# Binding a Burkholderia response regulator

The target is a response regulator transcription factor from Burkholderia, possibly one domain of it.

Target sequence: MRKFKINVAFVNDRPLTCAGMQYIAHDNNVIELVGSYKTTDELVRELSGIQCDVAVIDYSVRGHTSHDGLTLMGYLRRAYPQLRVVILLAHENPLLIRSILRGGVTSIISKFDDLGHIVSAIHVCHSGGSYLSPVIKRVIDTGDESRETTVYQLTGRETEVLRLFFSGMTISQIAAKLHKGKQTISAQKMNAMKKLGLKNDIELIRYLQHMDLMD

Starting binder: DDDDDEEVKKAESFMSKEDRLTFRPLLAIAKKRLKKRLKKEGISDAAEIKSALKSLIAKILFFAQ

Modelled complex:
Amino acid sequence: MRKFKINVAFVNDRPLTCAGMQYIAHDNNVIELVGSYKTTDELVRELSGIQCDVAVIDYSVRGHTSHDGLTLMGYLRRAYPQLRVVILLAHENPLLIRSILRGGVTSIISKFDDLGHIVSAIHVCHSGGSYLSPVIKRVIDTGDESRETTVYQLTGRETEVLRLFFSGMTISQIAAKLHKGKQTISAQKMNAMKKLGLKNDIELIRYLQHMDLMD
Amino acid sequence: DDDDDEEVKKAESFMSKEDRLTFRPLLAIAKKRLKKRLKKEGISDAAEIKSALKSLIAKILFFAQ
């Protein structure tokens, strides 16, 4: 008699989180954890040697050097068209979430939701559907979807300020470079962060790293 | 109590000794809070308590970093 199993690979670089995925999979008769990897590069190297239906990727994983988020999704779609992807996020940033969706990911789970949603997402994603956990849905819905879907436009000044900030320049150095007052540069950075839905510099840096907006 | 220990042992079987040292203090704090919450909400059904514990364990493992 055939036994129904969903072969799942997990990408996360934290030992307790890897143990958490094993705990969830062990308690679920349908899920078979066929690989647990610390980086997306490791996942890519191993995919040709395993049978994998669903990859669950923690988006906070470091080591995106060879395959960033959007480039990785493009590669996976071309090389492994039957592979389904579920993204785990610890962020409530609507611009990041929309960018992940534009990259072709159809299933996103917030770590702030009940983690039973991971199991549900694996089932739905394996069946060809899409799954957004409640926090993800709420963030998208409250982000004024109709007015903002294609036009989160930073001004040219805001874009330049963010690029210089990400390159490691202080507000004072940016002000000197652009021949502006420090208060003007700080306001432009703050306005850009508001448009991106970012609350602090840590979120901003993570956003820029994940979105590959570095020029 | 007995069922609590079974779920904890199950989760710990996936951890190194070092990871258990990180996990156990967090679990102790979180279980205390869970027991107070379940009592306040009047939840005494064994299946509901076990489900709440499983959810708590998973949450600790995914957030304890």

Every structure and shift in binding described here is computed, not measured.

## Around the binder's third helix

Problem: Do two binder changes, A to N at position 11 and I to N at position 57, compromise predicted binding?

Solution: Yes, severely, so the starting design remains the incumbent. Both original residues, in helices 1 and 3, pack against target Y23. The variant has no reliable pose, perhaps because polar amides suit this aromatic contact poorly.

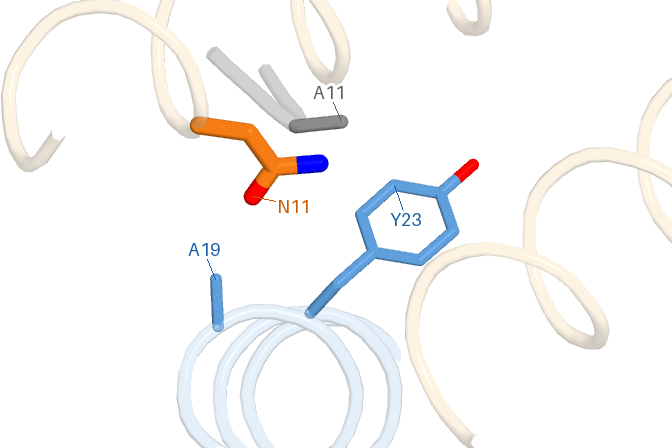
A to N at position 11 near target A19 and Y23, with the old side chain gray, the new orange and target residues blue. Dashes in these pictures mark polar contacts in a single prediction; the text counts only contacts that most of the models share.

Problem: Is the predicted effect of F to L at position 63 with Q to D at position 65 positive, negative or null?

Solution: Positive, making this the incumbent. L63 preserves packing on target K111 and F112. The terminal D65 still touches target R14, adding a salt bridge to it and a hydrogen bond to target T17. These may explain the gain, though neither change is isolated.

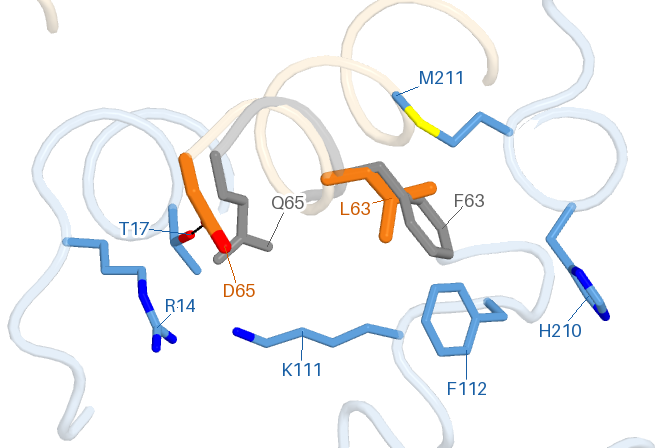
F to L at position 63 and Q to D at position 65, near target R14, T17, K111 and F112.

Problem: What is the binding outcome of K to P at position 36, I to H at position 57 and L to I at position 61?

Solution: Predicted binding is greatly impaired, and no trustworthy pose emerges. I57 had packed on target Y23, and L61 on target L16 and G20, with a backbone hydrogen bond to T17. K36 had no stable contact, but proline could disrupt helix 2.

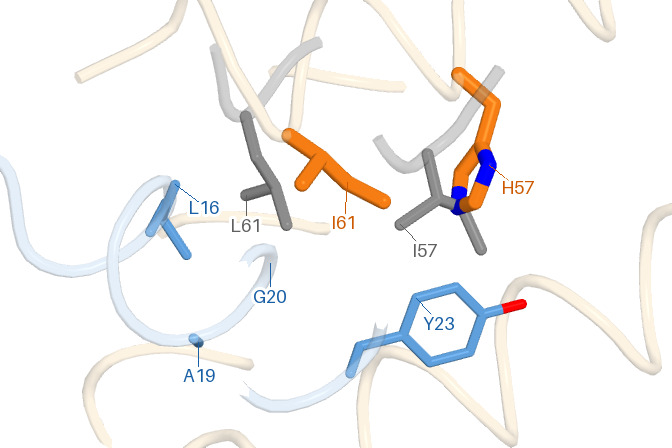
I to H at position 57 and L to I at position 61, near target L16, G20 and Y23.

Problem: What is the binding consequence of A to V at position 11 with A to P at position 64?

Solution: Reduced binding is predicted. V11 still meets target Y23, while P64, in the tail, packs on target A90 and F112 instead of grazing L16. Binder M15 gains target A19, but I57 loses target Y23 and A58 loses target I24, suggesting helix 3 sits less snugly.

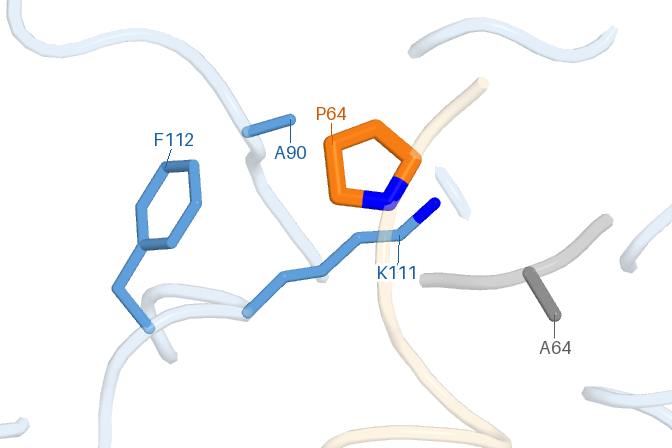
A to P at position 64, near target A90, K111 and F112.

Problem: Does F to A at position 62 with D to A at position 65 compromise predicted binding?

Solution: Yes, drastically, leaving no dependable pose. F62 had nestled among target T17, G20, M21, I24, L115 and I118. Alanine probably leaves that largely hydrophobic pocket empty, and it cannot replace D65's salt bridge to target R14.

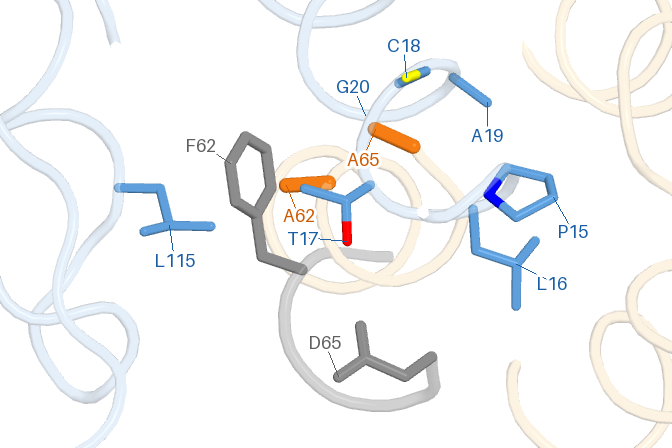
F to A at position 62 and D to A at position 65, near target L16, T17, G20 and L115.

Problem: Is the predicted effect of A to K at position 58 with K to M at position 59 positive, negative or null?

Solution: Negative. K58 adds target Y23 to alanine's contacts with I24 and L115. The pose shifts, with M59 reaching target I202 and L63 reaching target R206. A long, charged side chain may fit poorly in the hydrophobic patch around position 58.

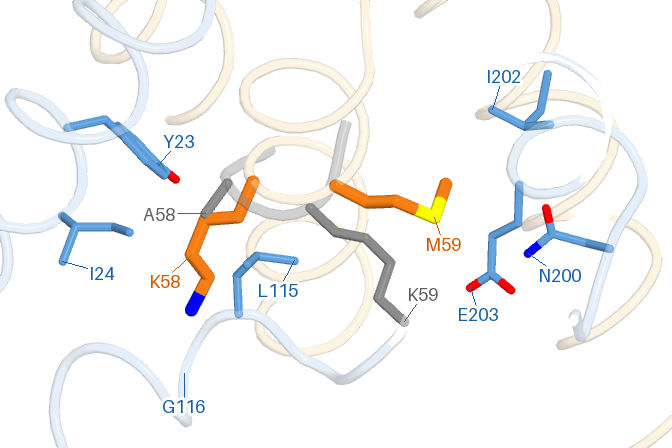
A to K at position 58 and K to M at position 59, near target Y23, I24, L115 and I202.

Problem: What is the binding outcome of R to K at position 33 with L to Y at position 63?

Solution: Predicted binding is essentially unchanged, so the incumbent stays. Position 33, in helix 2, has no lasting contact either way. Y63 keeps the packing on target K111 and F112 and hydrogen-bonds to their backbone, without evident benefit.

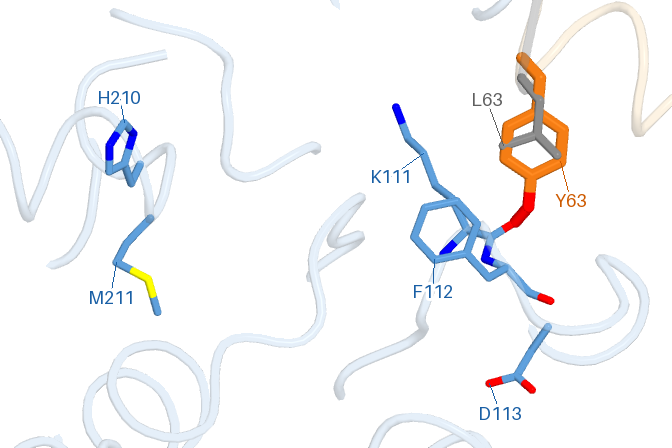
L to Y at position 63, near target K111 and F112.

## The face around target Y23

Problem: What is the binding consequence of F to Y at position 14, S to K at position 55 and A to V at position 58?

Solution: Enhanced binding is predicted, and all three carry forward. Y14, in helix 1, retains target A19, Q22, Y23 and H26. K55 turns a hydrogen bond with target D114 into a salt bridge, and V58 adds target Y23 to I24 and L115. These gains plausibly outweigh binder K10's lost salt bridge to target D27.

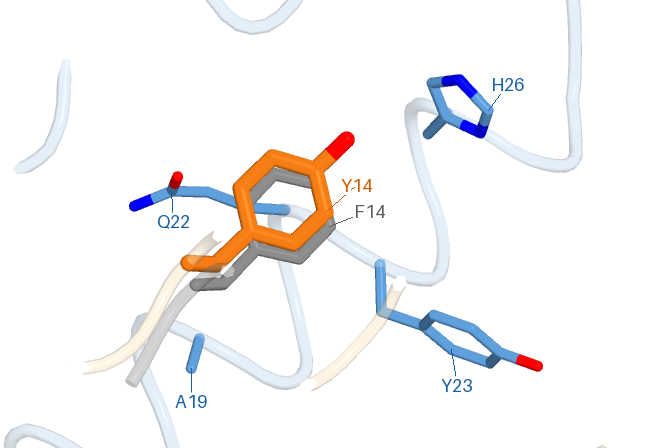
F to Y at position 14, near target A19, Q22, Y23 and H26.

Problem: Do K to G at position 10, A to F at position 11 and K to Y at position 54 compromise predicted binding?

Solution: Yes, badly, and the pose becomes uncertain. Glycine removes a side chain that lay on target Y23 and H26, phenylalanine may crowd Y23, and tyrosine cannot maintain K54's salt bridge to target D27.

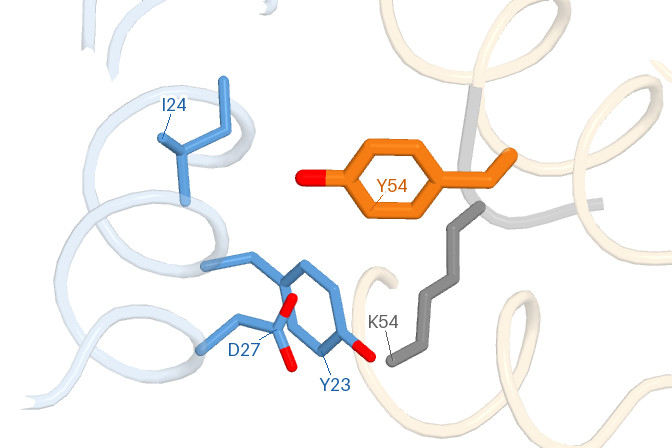
K to Y at position 54, near target Y23, I24 and D27.

## The flanks at target K111 and L16

Problem: Is the predicted effect of I to T at position 29 with L to H at position 63 positive, negative or null?

Solution: Strongly positive, giving a new incumbent. Position 29 makes no consistent contact. L63 was touching only target K111, whereas H63 also packs on F112 and hydrogen-bonds to K111's backbone. Binder D19 gains target L16, but the K55 and D65 salt bridges disappear. Since Y63 made similar contacts without benefit, these do not fully explain the gain.

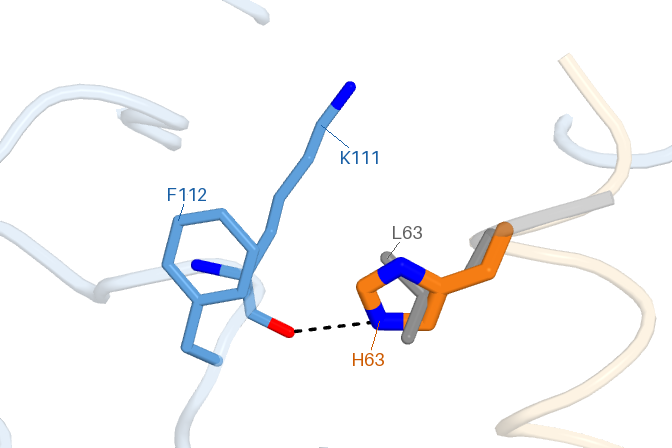
L to H at position 63, near target K111 and F112.

Problem: What is the binding outcome of E to D at position 7 with M to K at position 15?

Solution: Predicted binding is severely impaired, with no convincing pose. Aspartate may be too short for E7's hydrogen bond to target Y23, while lysine brings charge to where M15, in a loop, packed on hydrophobic target L16.

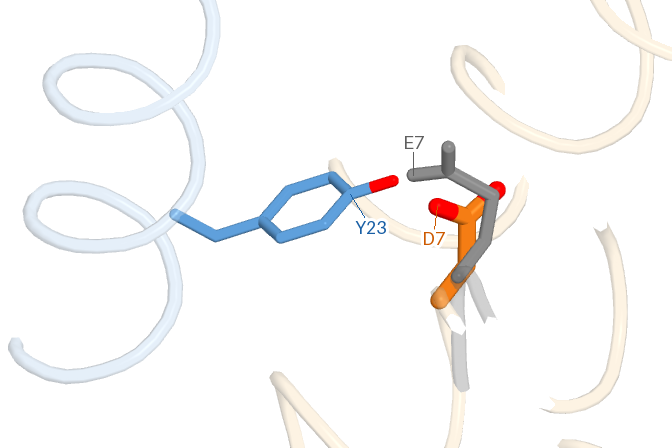
E to D at position 7, near target Y23.

Problem: What is the binding consequence of M to L at position 15, L to F at position 61 and F to M at position 62?

Solution: Greatly reduced binding is predicted. L15 adds target A19, and F61 adds target A19 and Y23. However, M62 loses target F10, I24 and I118, and binder T22 leaves target L16. Extra surface contacts apparently cannot compensate for a poorly filled pocket.

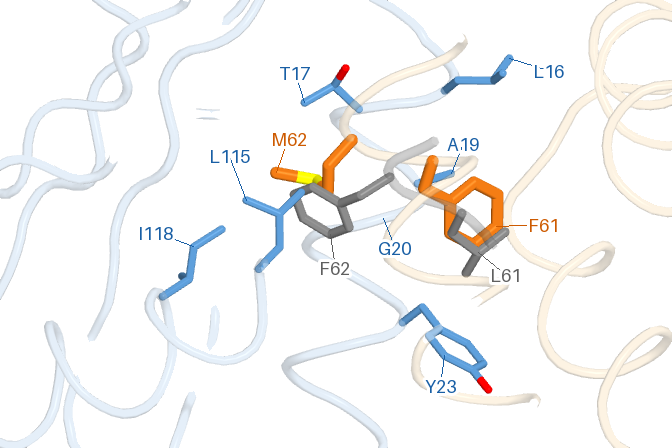
L to F at position 61 and F to M at position 62, near target L16, Y23, L115 and I118.

Problem: Does L to K at position 21 with T to I at position 22 compromise predicted binding?

Solution: No, it stays about level, and the incumbent is kept. In helix 2, position 21 never steadily engages the target, and I22 rests on target L16 as threonine did.

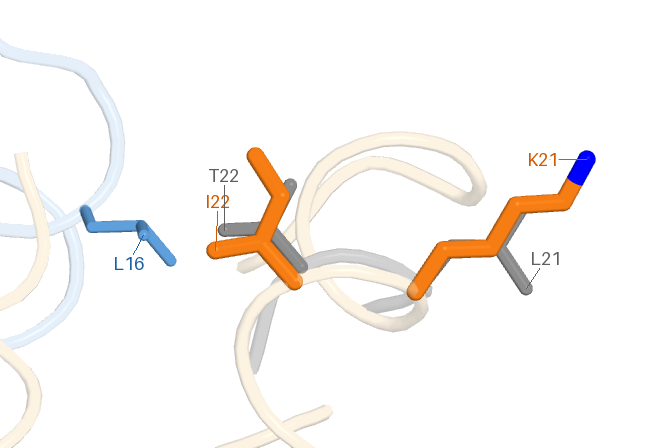
L to K at position 21 and T to I at position 22, near target L16.

## Contacts along helices 1 and 3

Problem: Is the predicted effect of Y to Q at position 14 with K to R at position 54 positive, negative or null?

Solution: Strongly negative. Q14 keeps target Q22, Y23 and H26 but loses A19, and R54 only brushes target Y23 and D27, without lysine's salt bridge. Losing the ring and that ion pair probably outweighs D65's restored bridge to target R14.

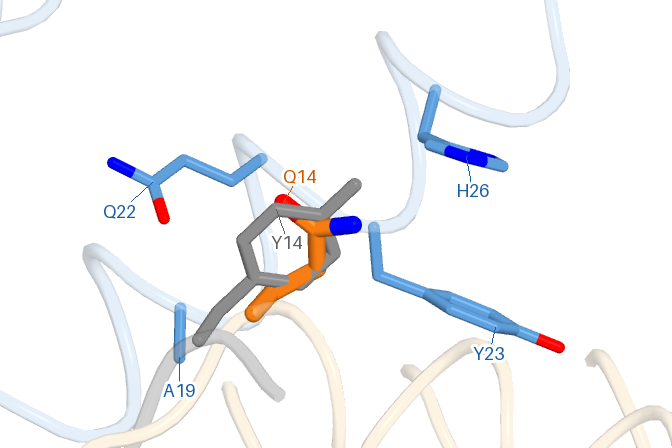
Y to Q at position 14, near target A19, Q22, Y23 and H26.

Problem: What is the binding outcome of H to Y at position 63 with A to H at position 64?

Solution: Predicted binding is greatly impaired. Y63 hydrogen-bonds to the backbone of target K111 and F112, but trades F112 packing for L115. H64 packs on target L16, which alanine merely skimmed, and K54 stops packing on target D27. Added bulk may displace helix 3.

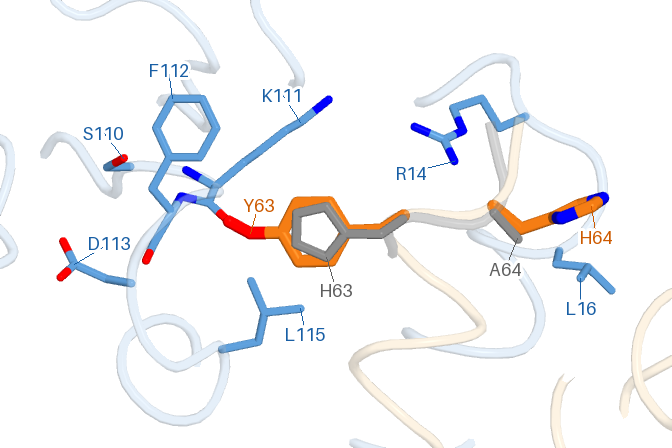
H to Y at position 63 and A to H at position 64, near target L16, K111, F112 and L115.

Problem: What is the binding consequence of D to E at position 5, R to K at position 33 and V to P at position 58?

Solution: Reduced binding is predicted. Positions 5 and 33 lack steady target contacts. P58 keeps target Y23 and I24 but loses L115, and proline probably strains helix 3.

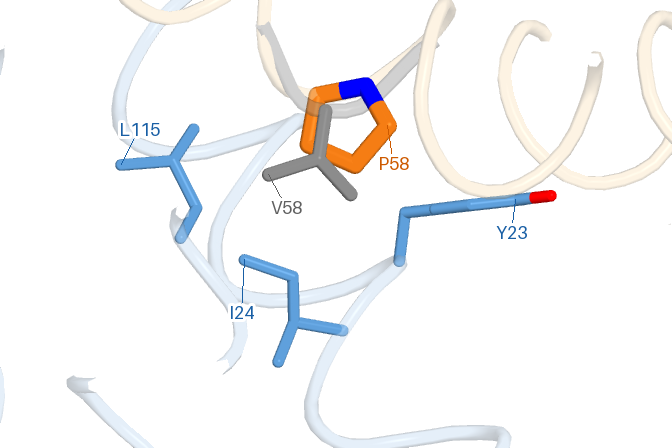
V to P at position 58, near target Y23, I24 and L115.

## What this target wants

The best design carries Y14, T29, K55, V58, H63 and D65, and is predicted to bind far better than the start.

Final binder: DDDDDEEVKKAESYMSKEDRLTFRPLLATAKKRLKKRLKKEGISDAAEIKSALKKLIVKILFHAD

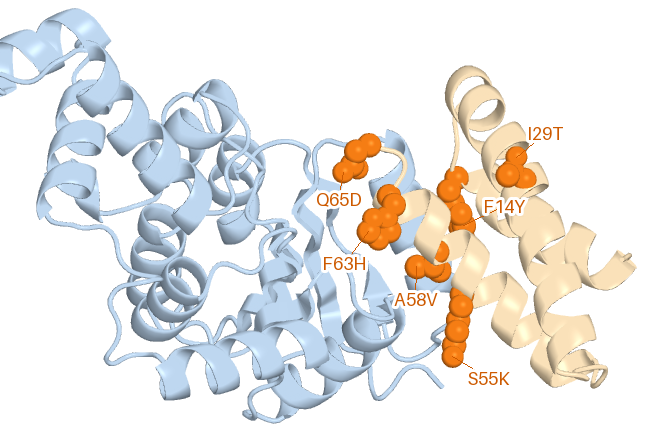
The final complex, with the target pale blue, the binder pale orange and side chains differing from the start as orange spheres.

Although changes always came in groups, the predictions favor a hydrophobic core of binder I57, V58, L61 and F62, with the phenylalanine filling the pocket by target I24, L115 and I118. Around target Y23, they favor a small residue at binder position 11, an aromatic ring at 14 and glutamate at 7. At the edges, they favor binder M15 against target L16, K54 paired with target D27, H63 beside target K111 and F112, and D65 near target R14.

They argue against polar replacements in the core, proline within helices, and anything larger than alanine at binder positions 11 and 64.